Engineer: Which surface of the target does this minibinder cover? The target is a GSKIP domain-containing protein from ticks (Ixodoidea).

Target sequence: MSRDDCSYKYGIEEKPFQDELKPILDEIRFGVTDVQLSTLSTSHLASYFNLETKEGRRMCIMMSRQGFQVVGSDYDCRDIDNGETFETINALLDSFSPAYRRLFSEALAAKLEKLKQNQ

Starting binder: PSEEELSYRIDKAIISLAKHLIDLQATTLKELKANAEGPSYIRRKNAIDPVKRVIRLLESLMKEDIPPEIMKQAKALKKEGEEILKELEALPQ

Predicted complex (target, then binder):
């Protein structure tokens, strides 16, 4: 081995998707129990975040140029290989969280649900 | 609190949520207009979707018997959302 891998040795890192994650986390925070960046390593091809739906479902989500895909059945893990890719985070959450979907489907339904929770 | 007071608190919470999401995507629109390169396609789609959802939410709220100050706020936010949506949809793909 006559040559060092300079990118690895110096820890050079691209952050193309990390800056894009912060607005997305802020967008969905109102409709989930928890959302946070993942400890999984990022790259110029993928970034990861964790969330817990109001139903209590925990997941790790990968954001890439193709969209959003559930890659983990819990925080900070990648144990799901064949998950569907969604073009938007709202489409993903509509699929996995009836509570999240309900907040946008009808003002009356959301109003009745919030009244129940506030009593 | 009475049903009337709880209903009013919920109306205000919906307005606050709508304002938060509109302001967030207004900022995204400014960033997208300033950046002609990079992964703008997925960011554009993720900005359009929540704006459309907020407009629908406000339209649903406006169909309810709501206080005049809530109606005024909903109309103003809906107009702002429609302006942002028009600009987002006009961005190059």
């Amino acid at each position: 081995m006559s040559r060092d891998d300079c990118s690895y040795k110096y820890g050079i890192e691209e952050k193309p998707f990390q800056d894009e994650l912060k607005p997305i986390l802020d967008e969905i925070r109102f409709g989930v129990t928890d959302v946070q960046l993942s400890t999984l390593s990022t790259s110029h091809l993928a970034s990861y975040f964790n969330l817990e739906t109001k139903e209590g479902r925990r997941m790790c989500i990968m954001m890439s140029r193709q969209g959003f895909q559930v890659v983990g059945s819990d925080y900070d893990c990648r144990d799901i290989d064949n998950g569907e890719t969604f073009e938007t985070i709202n489409a993903l959450l509509d699929s996995f969280s009836p509570a999240y979907r309900r907040l946008f489907s009808e003002a009356l339904a959301a109003k009745l649900e919030k009244l129940k929770q506030n009593q | 609190p009475s049903e009337e007071e709880l209903s009013y608190r919920i109306d205000k919470a919906i307005i606050s949520l709508a304002k938060h999401l509109i302001d967030l995507q207004a900022t995204t629109l400014k960033e997208l207009k300033a950046n002609a390169e990079g992964p703008s396609y997925i960011r554009r789609k993720n900005a359009i979707d929540p704006v459309k959802r907020v407009i629908r939410l406000l339209e649903s709220l406006m169909k309810e018997d709501i206080p005049p100050e809530i109606m005024k706020q909903a109309k103003a936010l809906k107009k702002e959302g429609e302006e942002i949506l028009k600009e987002l949809e006009a961005l190059p793909q």

Analyst: A largely helical surface with adjoining loops, mixing charged and nonpolar side chains. All structures and binding effects here are computed, and only experiments could confirm them.

Engineer: Can I order leucine 6 to glutamine, leucine 57 to isoleucine and serine 60 to tryptophan without losing binding?

Analyst: No, predicted binding drops sharply. Trp60 reaches target Leu108, but binder positions 6 and 10 lose target Leu115, and Ile57 only grazes the surface. Lost nonpolar packing may be responsible. The starting design remains the incumbent, our best so far.

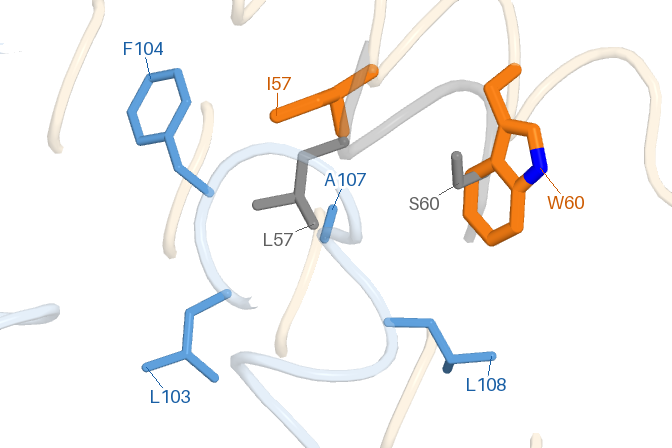
Serine 60 to tryptophan and leucine 57 to isoleucine, old side chains gray and new orange, with target Phe104, Ala107 and Leu108 in blue. These views use one predicted model apiece and draw its polar contacts as dashes; the text follows the consensus of the predictions, so the two can differ.

Engineer: Will serine 7 to threonine with arginine 43 to lysine bind worse?

Analyst: Yes, far worse by prediction. Ser7 originally hydrogen-bonds to target Lys111, and Arg43 rests against target Glu20. The variant cannot be placed reliably, so contacts cannot explain the loss.

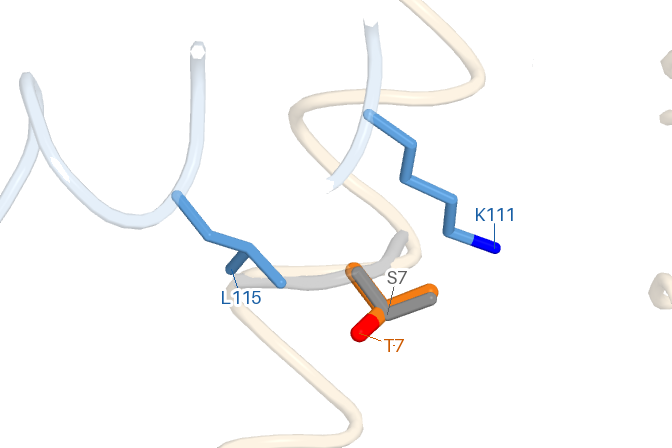
Serine 7 to threonine, overlaid on the earlier pose near target Lys111 and Leu115.

Engineer: Does serine 7 to methionine disrupt association?

Analyst: No, modelled association improves, and this becomes the incumbent. Met7 trades the hydrogen bond for packing against target Lys111 and Leu115. Its flexible, nonpolar chain probably suits the leucine and the lysine's hydrocarbon stem.

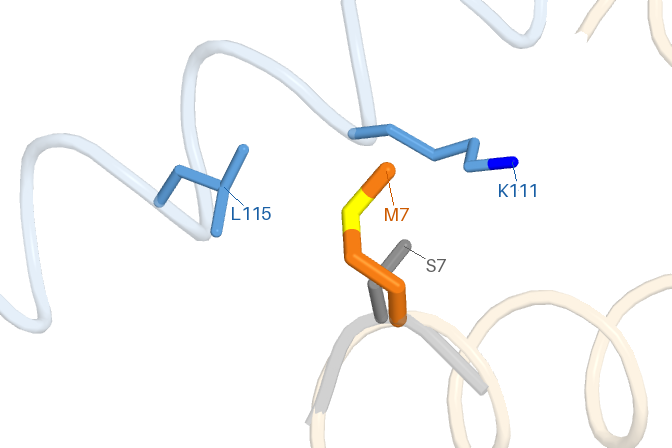
Serine 7 to methionine beside target Lys111 and Leu115.

Engineer: Can I safely order isoleucine 42 to tyrosine with lysine 45 to arginine?

Analyst: No, expect much weaker binding. Tyr42 hydrogen-bonds to target Arg65 and reaches Phe17 and Glu20, but leaves target Gln66 and Phe68. Arg45 exchanges a salt bridge with target Glu87 for a bond to Arg65's backbone. Either substitution could be costly.

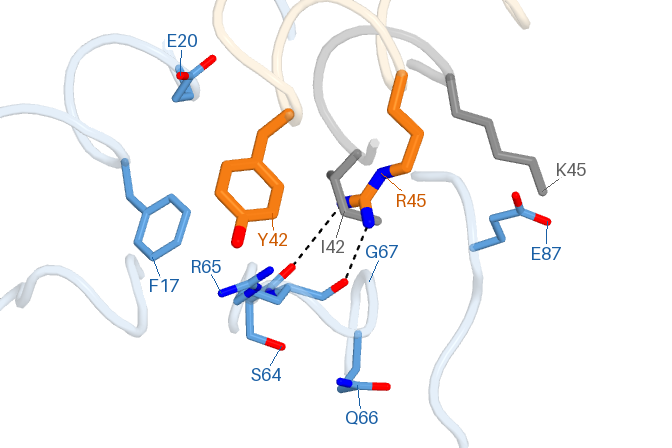
Isoleucine 42 to tyrosine and lysine 45 to arginine near target Phe17, Glu20, Arg65 and Glu87.

Engineer: Is binding worse with threonine 28 to aspartate, proline 50 to methionine and leucine 57 to methionine?

Analyst: No, it is predicted to be far better, and all three carry forward. Met50 keeps proline's contact with target Glu27 and adds target Phe104, which Met57 also meets. Covering that ring and removing a helical proline may outweigh placing Asp28 near the like-charged Glu27. This step cannot apportion the credit.

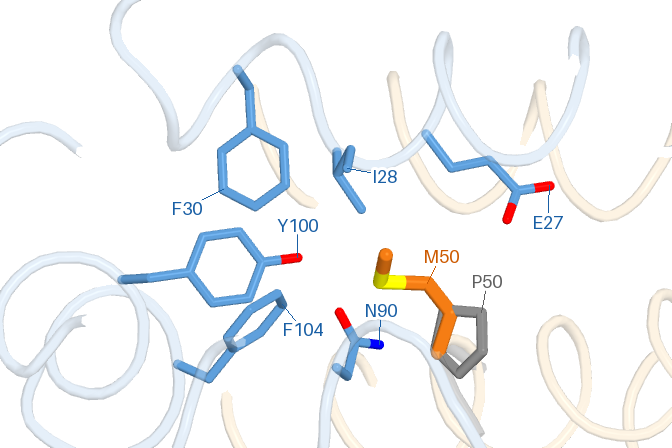
Proline 50 to methionine near target Glu27 and Phe104.

Engineer: Do lysine 19 to glutamine, proline 39 to valine and tyrosine 41 to glutamine disrupt association?

Analyst: No, computed association is about the same, so the incumbent stays. Pro39 and Tyr41 only brush target Arg65, while Lys19 and all three replacements lack lasting contacts, so there is probably little to lose.

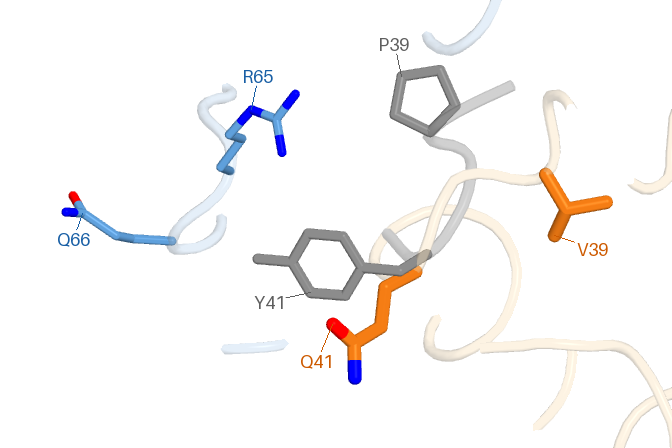
Tyrosine 41 to glutamine and proline 39 to valine near target Arg65 and Gln66.

Engineer: Can I order proline 39 to tyrosine with asparagine 46 to tryptophan and keep binding?

Analyst: No, predicted binding falls steeply. Tyr39 gains target Phe17 and Glu20, but Trp46 loses asparagine's hydrogen bond to the backbone of target Ile89. Binder Ile42 also leaves target Met63 and Phe68, perhaps displaced by the added bulk.

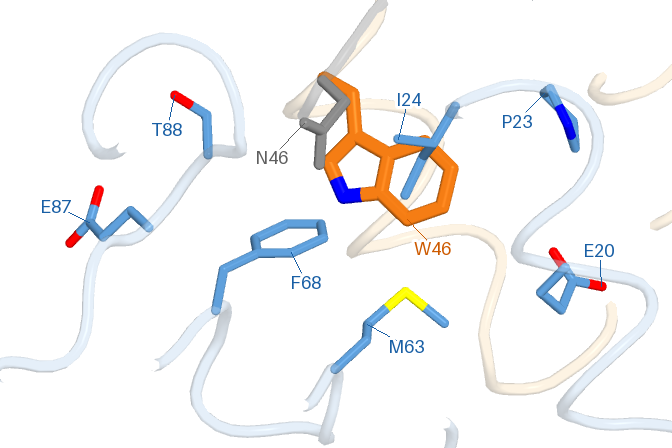
Asparagine 46 to tryptophan near target Pro23, Ile24, Phe68 and Thr88.

Engineer: Will tyrosine 41 to asparagine, methionine 50 to tyrosine and leucine 61 to valine bind worse?

Analyst: Yes, the prediction is worse. Tyr50 adds hydrogen bonds to target Asn90, Tyr100 and nearby backbone, while positions 41 and 61 stay marginal. However, binder Lys45 loses its salt bridge to target Glu87. The new bonds may not repay the cost of accommodating a rigid, polar ring.

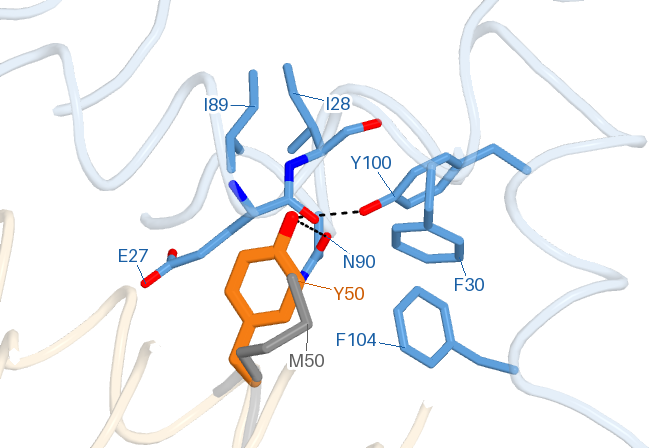
Methionine 50 to tyrosine among target Glu27, Ile28, Asn90, Tyr100 and Phe104.

Engineer: Do tyrosine 41 to lysine, arginine 43 to tyrosine and methionine 57 to leucine disrupt association?

Analyst: No, modelled association holds level, leaving the incumbent in place. Tyr43 preserves packing with target Glu20 and Pro23, Leu57 still meets target Phe104, and Lys41 has no stable partner.

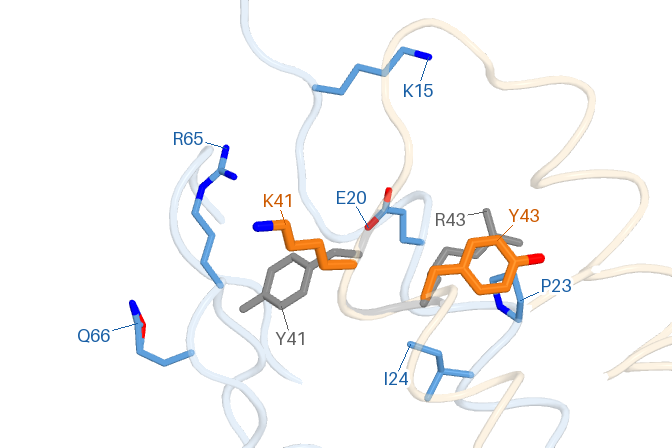
Arginine 43 to tyrosine and tyrosine 41 to lysine near target Glu20, Pro23 and Arg65.

Engineer: Can I order leucine 21 to phenylalanine, tyrosine 41 to glutamine and aspartate 49 to asparagine without worry?

Analyst: No, expect a large loss of binding. Phe21 keeps target Phe30 and Phe104 and adds Glu27, while Gln41 stays clear. Asn49 retains the hydrogen bond to target Asn90 but loses the one to Thr88. That loss or the larger ring could be responsible.

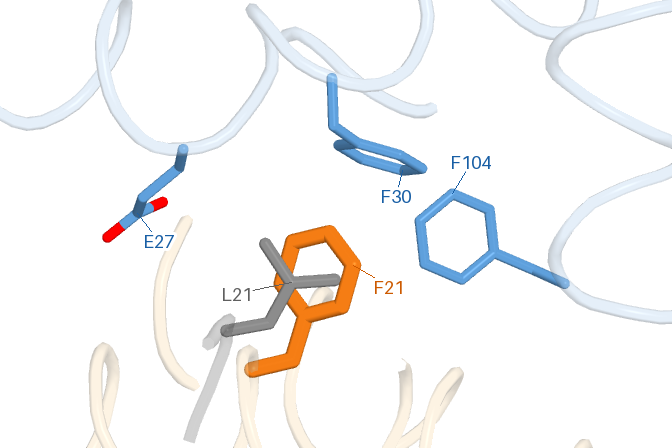
Leucine 21 to phenylalanine beside target Glu27, Phe30 and Phe104.

Engineer: Will glutamate 89 to glutamine bind worse?

Analyst: No, about equally by prediction, and it is not kept. Neither side chain engages the target steadily from the binder's third helix.

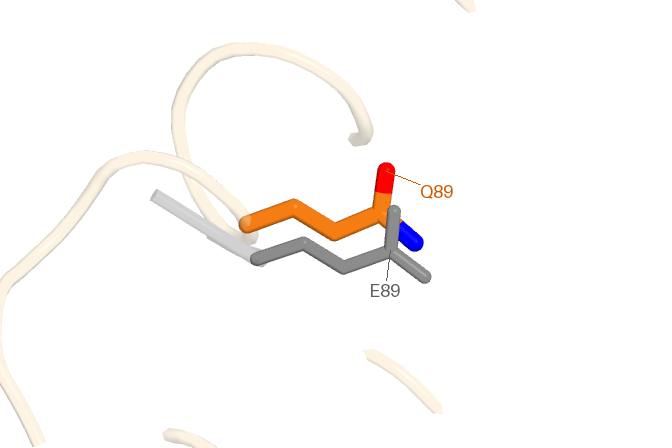
Glutamate 89 to glutamine, with no target residue close enough to draw.

Engineer: Does arginine 43 to leucine with aspartate 49 to isoleucine disrupt association?

Analyst: Yes, computed association suffers badly. Leu43 keeps target Pro23 but loses Glu20. Nonpolar Ile49 cannot reproduce aspartate's hydrogen bonds to target Thr88 and Asn90, a plausible cause that this step does not isolate.

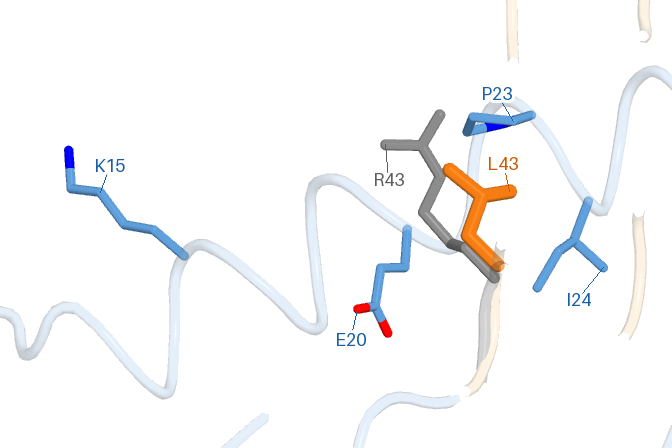
Arginine 43 to leucine near target Glu20 and Pro23.

Engineer: Can I order leucine 91 to phenylalanine without losing binding?

Analyst: Yes, binding is expected to hold steady, though the incumbent stays. This binder loop position makes no persistent target contact with either residue.

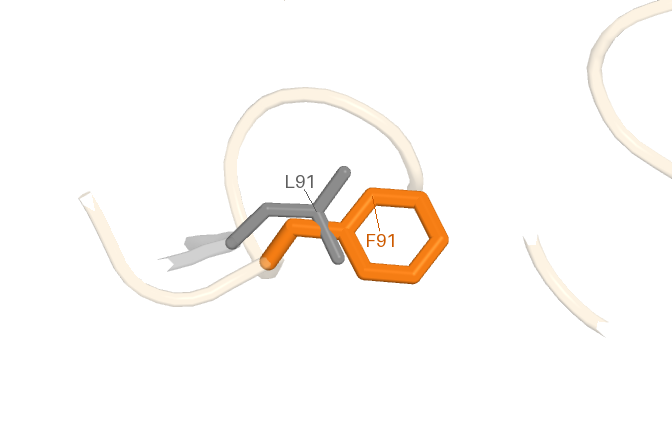
Leucine 91 to phenylalanine, with no target residue close enough to draw.

Engineer: Will aspartate 49 to leucine bind worse?

Analyst: Yes, far worse in the prediction. Leucine cannot hydrogen-bond to target Thr88 and Asn90 as aspartate does. This single substitution implicates position 49, but without a trustworthy pose the mechanism remains an inference.

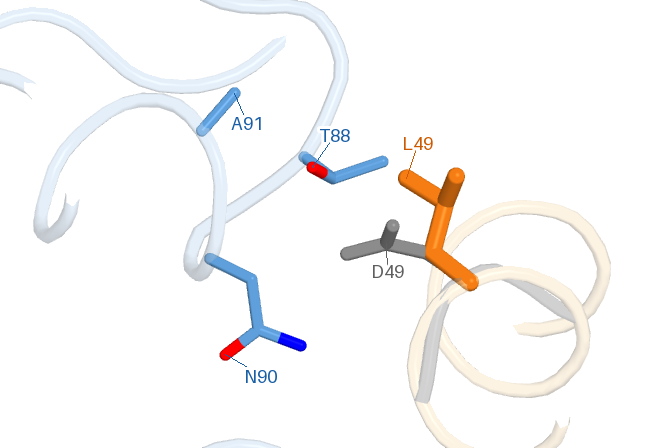
Aspartate 49 to leucine, overlaid on the earlier pose near target Thr88, Asn90 and Ala91.

Engineer: Does asparagine 46 to tryptophan alone disrupt association?

Analyst: Yes, modelled association weakens greatly. The ring lies against target Ile24, Glu27, Ile28 and Ile89, but gives up Phe68, Thr88 and the Ile89 backbone bond. A compact amide apparently fits this site better.

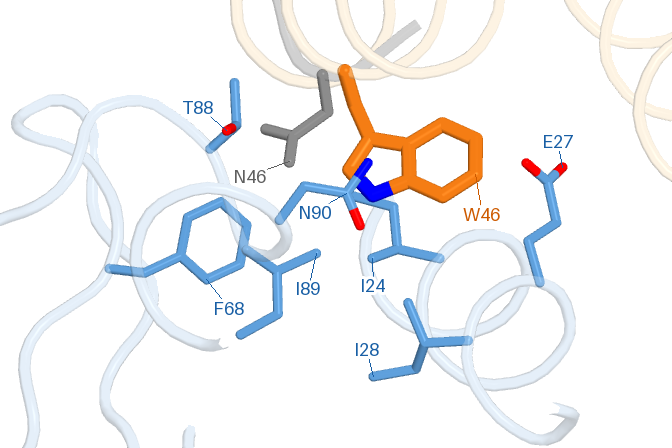
Asparagine 46 to tryptophan among target Ile24, Glu27, Ile28 and Ile89.

Engineer: Can I order glutamine 25 to threonine with tyrosine 41 to glutamine and keep binding?

Analyst: Yes, predicted binding improves, and both join the incumbent. Thr25 loses a hydrogen bond to target Glu27, and Gln41 loses a faint contact with target Arg65. Binder Glu3 gains target Asn118, but the contacts do not clearly explain the improvement.

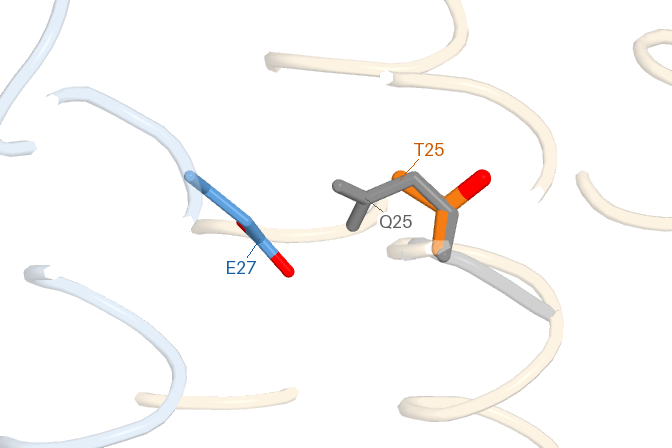
Glutamine 25 to threonine beside target Glu27.

Engineer: Which design is best overall?

Analyst: This incumbent, carrying Met7, Thr25, Asp28, Gln41, Met50 and Met57. It is predicted to bind far better than the start, with a confidently modelled interface.

Final sequence: PSEEELMYRIDKAIISLAKHLIDLTATDLKELKANAEGPSQIRRKNAIDMVKRVIRMLESLMKEDIPPEIMKQAKALKKEGEEILKELEALPQ

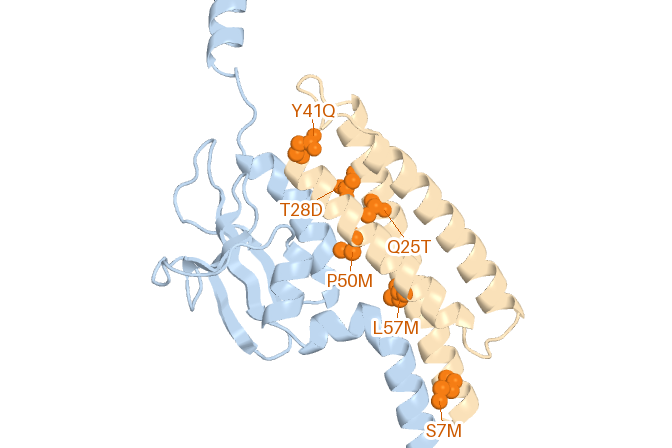
The final complex, target pale blue and binder pale orange, with side chains changed from the start as orange spheres.

Engineer: What does this target want from a binder?

Analyst: The predictions favor short polar side chains on the binder's second helix: Asn46 bonding to the backbone of target Ile89, and Asp49 to target Thr88 and Asn90. They also favor nonpolar packing, with Met7 against target Lys111 and Leu115. Combined substitutions suggest, less firmly, Ile42 against target Phe68, and Leu21, Met50 and methionine or leucine at 57 around target Phe104. Salt bridges from binder Asp11 and Arg53 to target Lys111 and Asp94 persist, though no step tests them.

The predictions argue against tryptophan at binder position 46 and nonpolar residues at 49, and more tentatively against aromatic rings at 21, 42 and 50, even when they add contacts.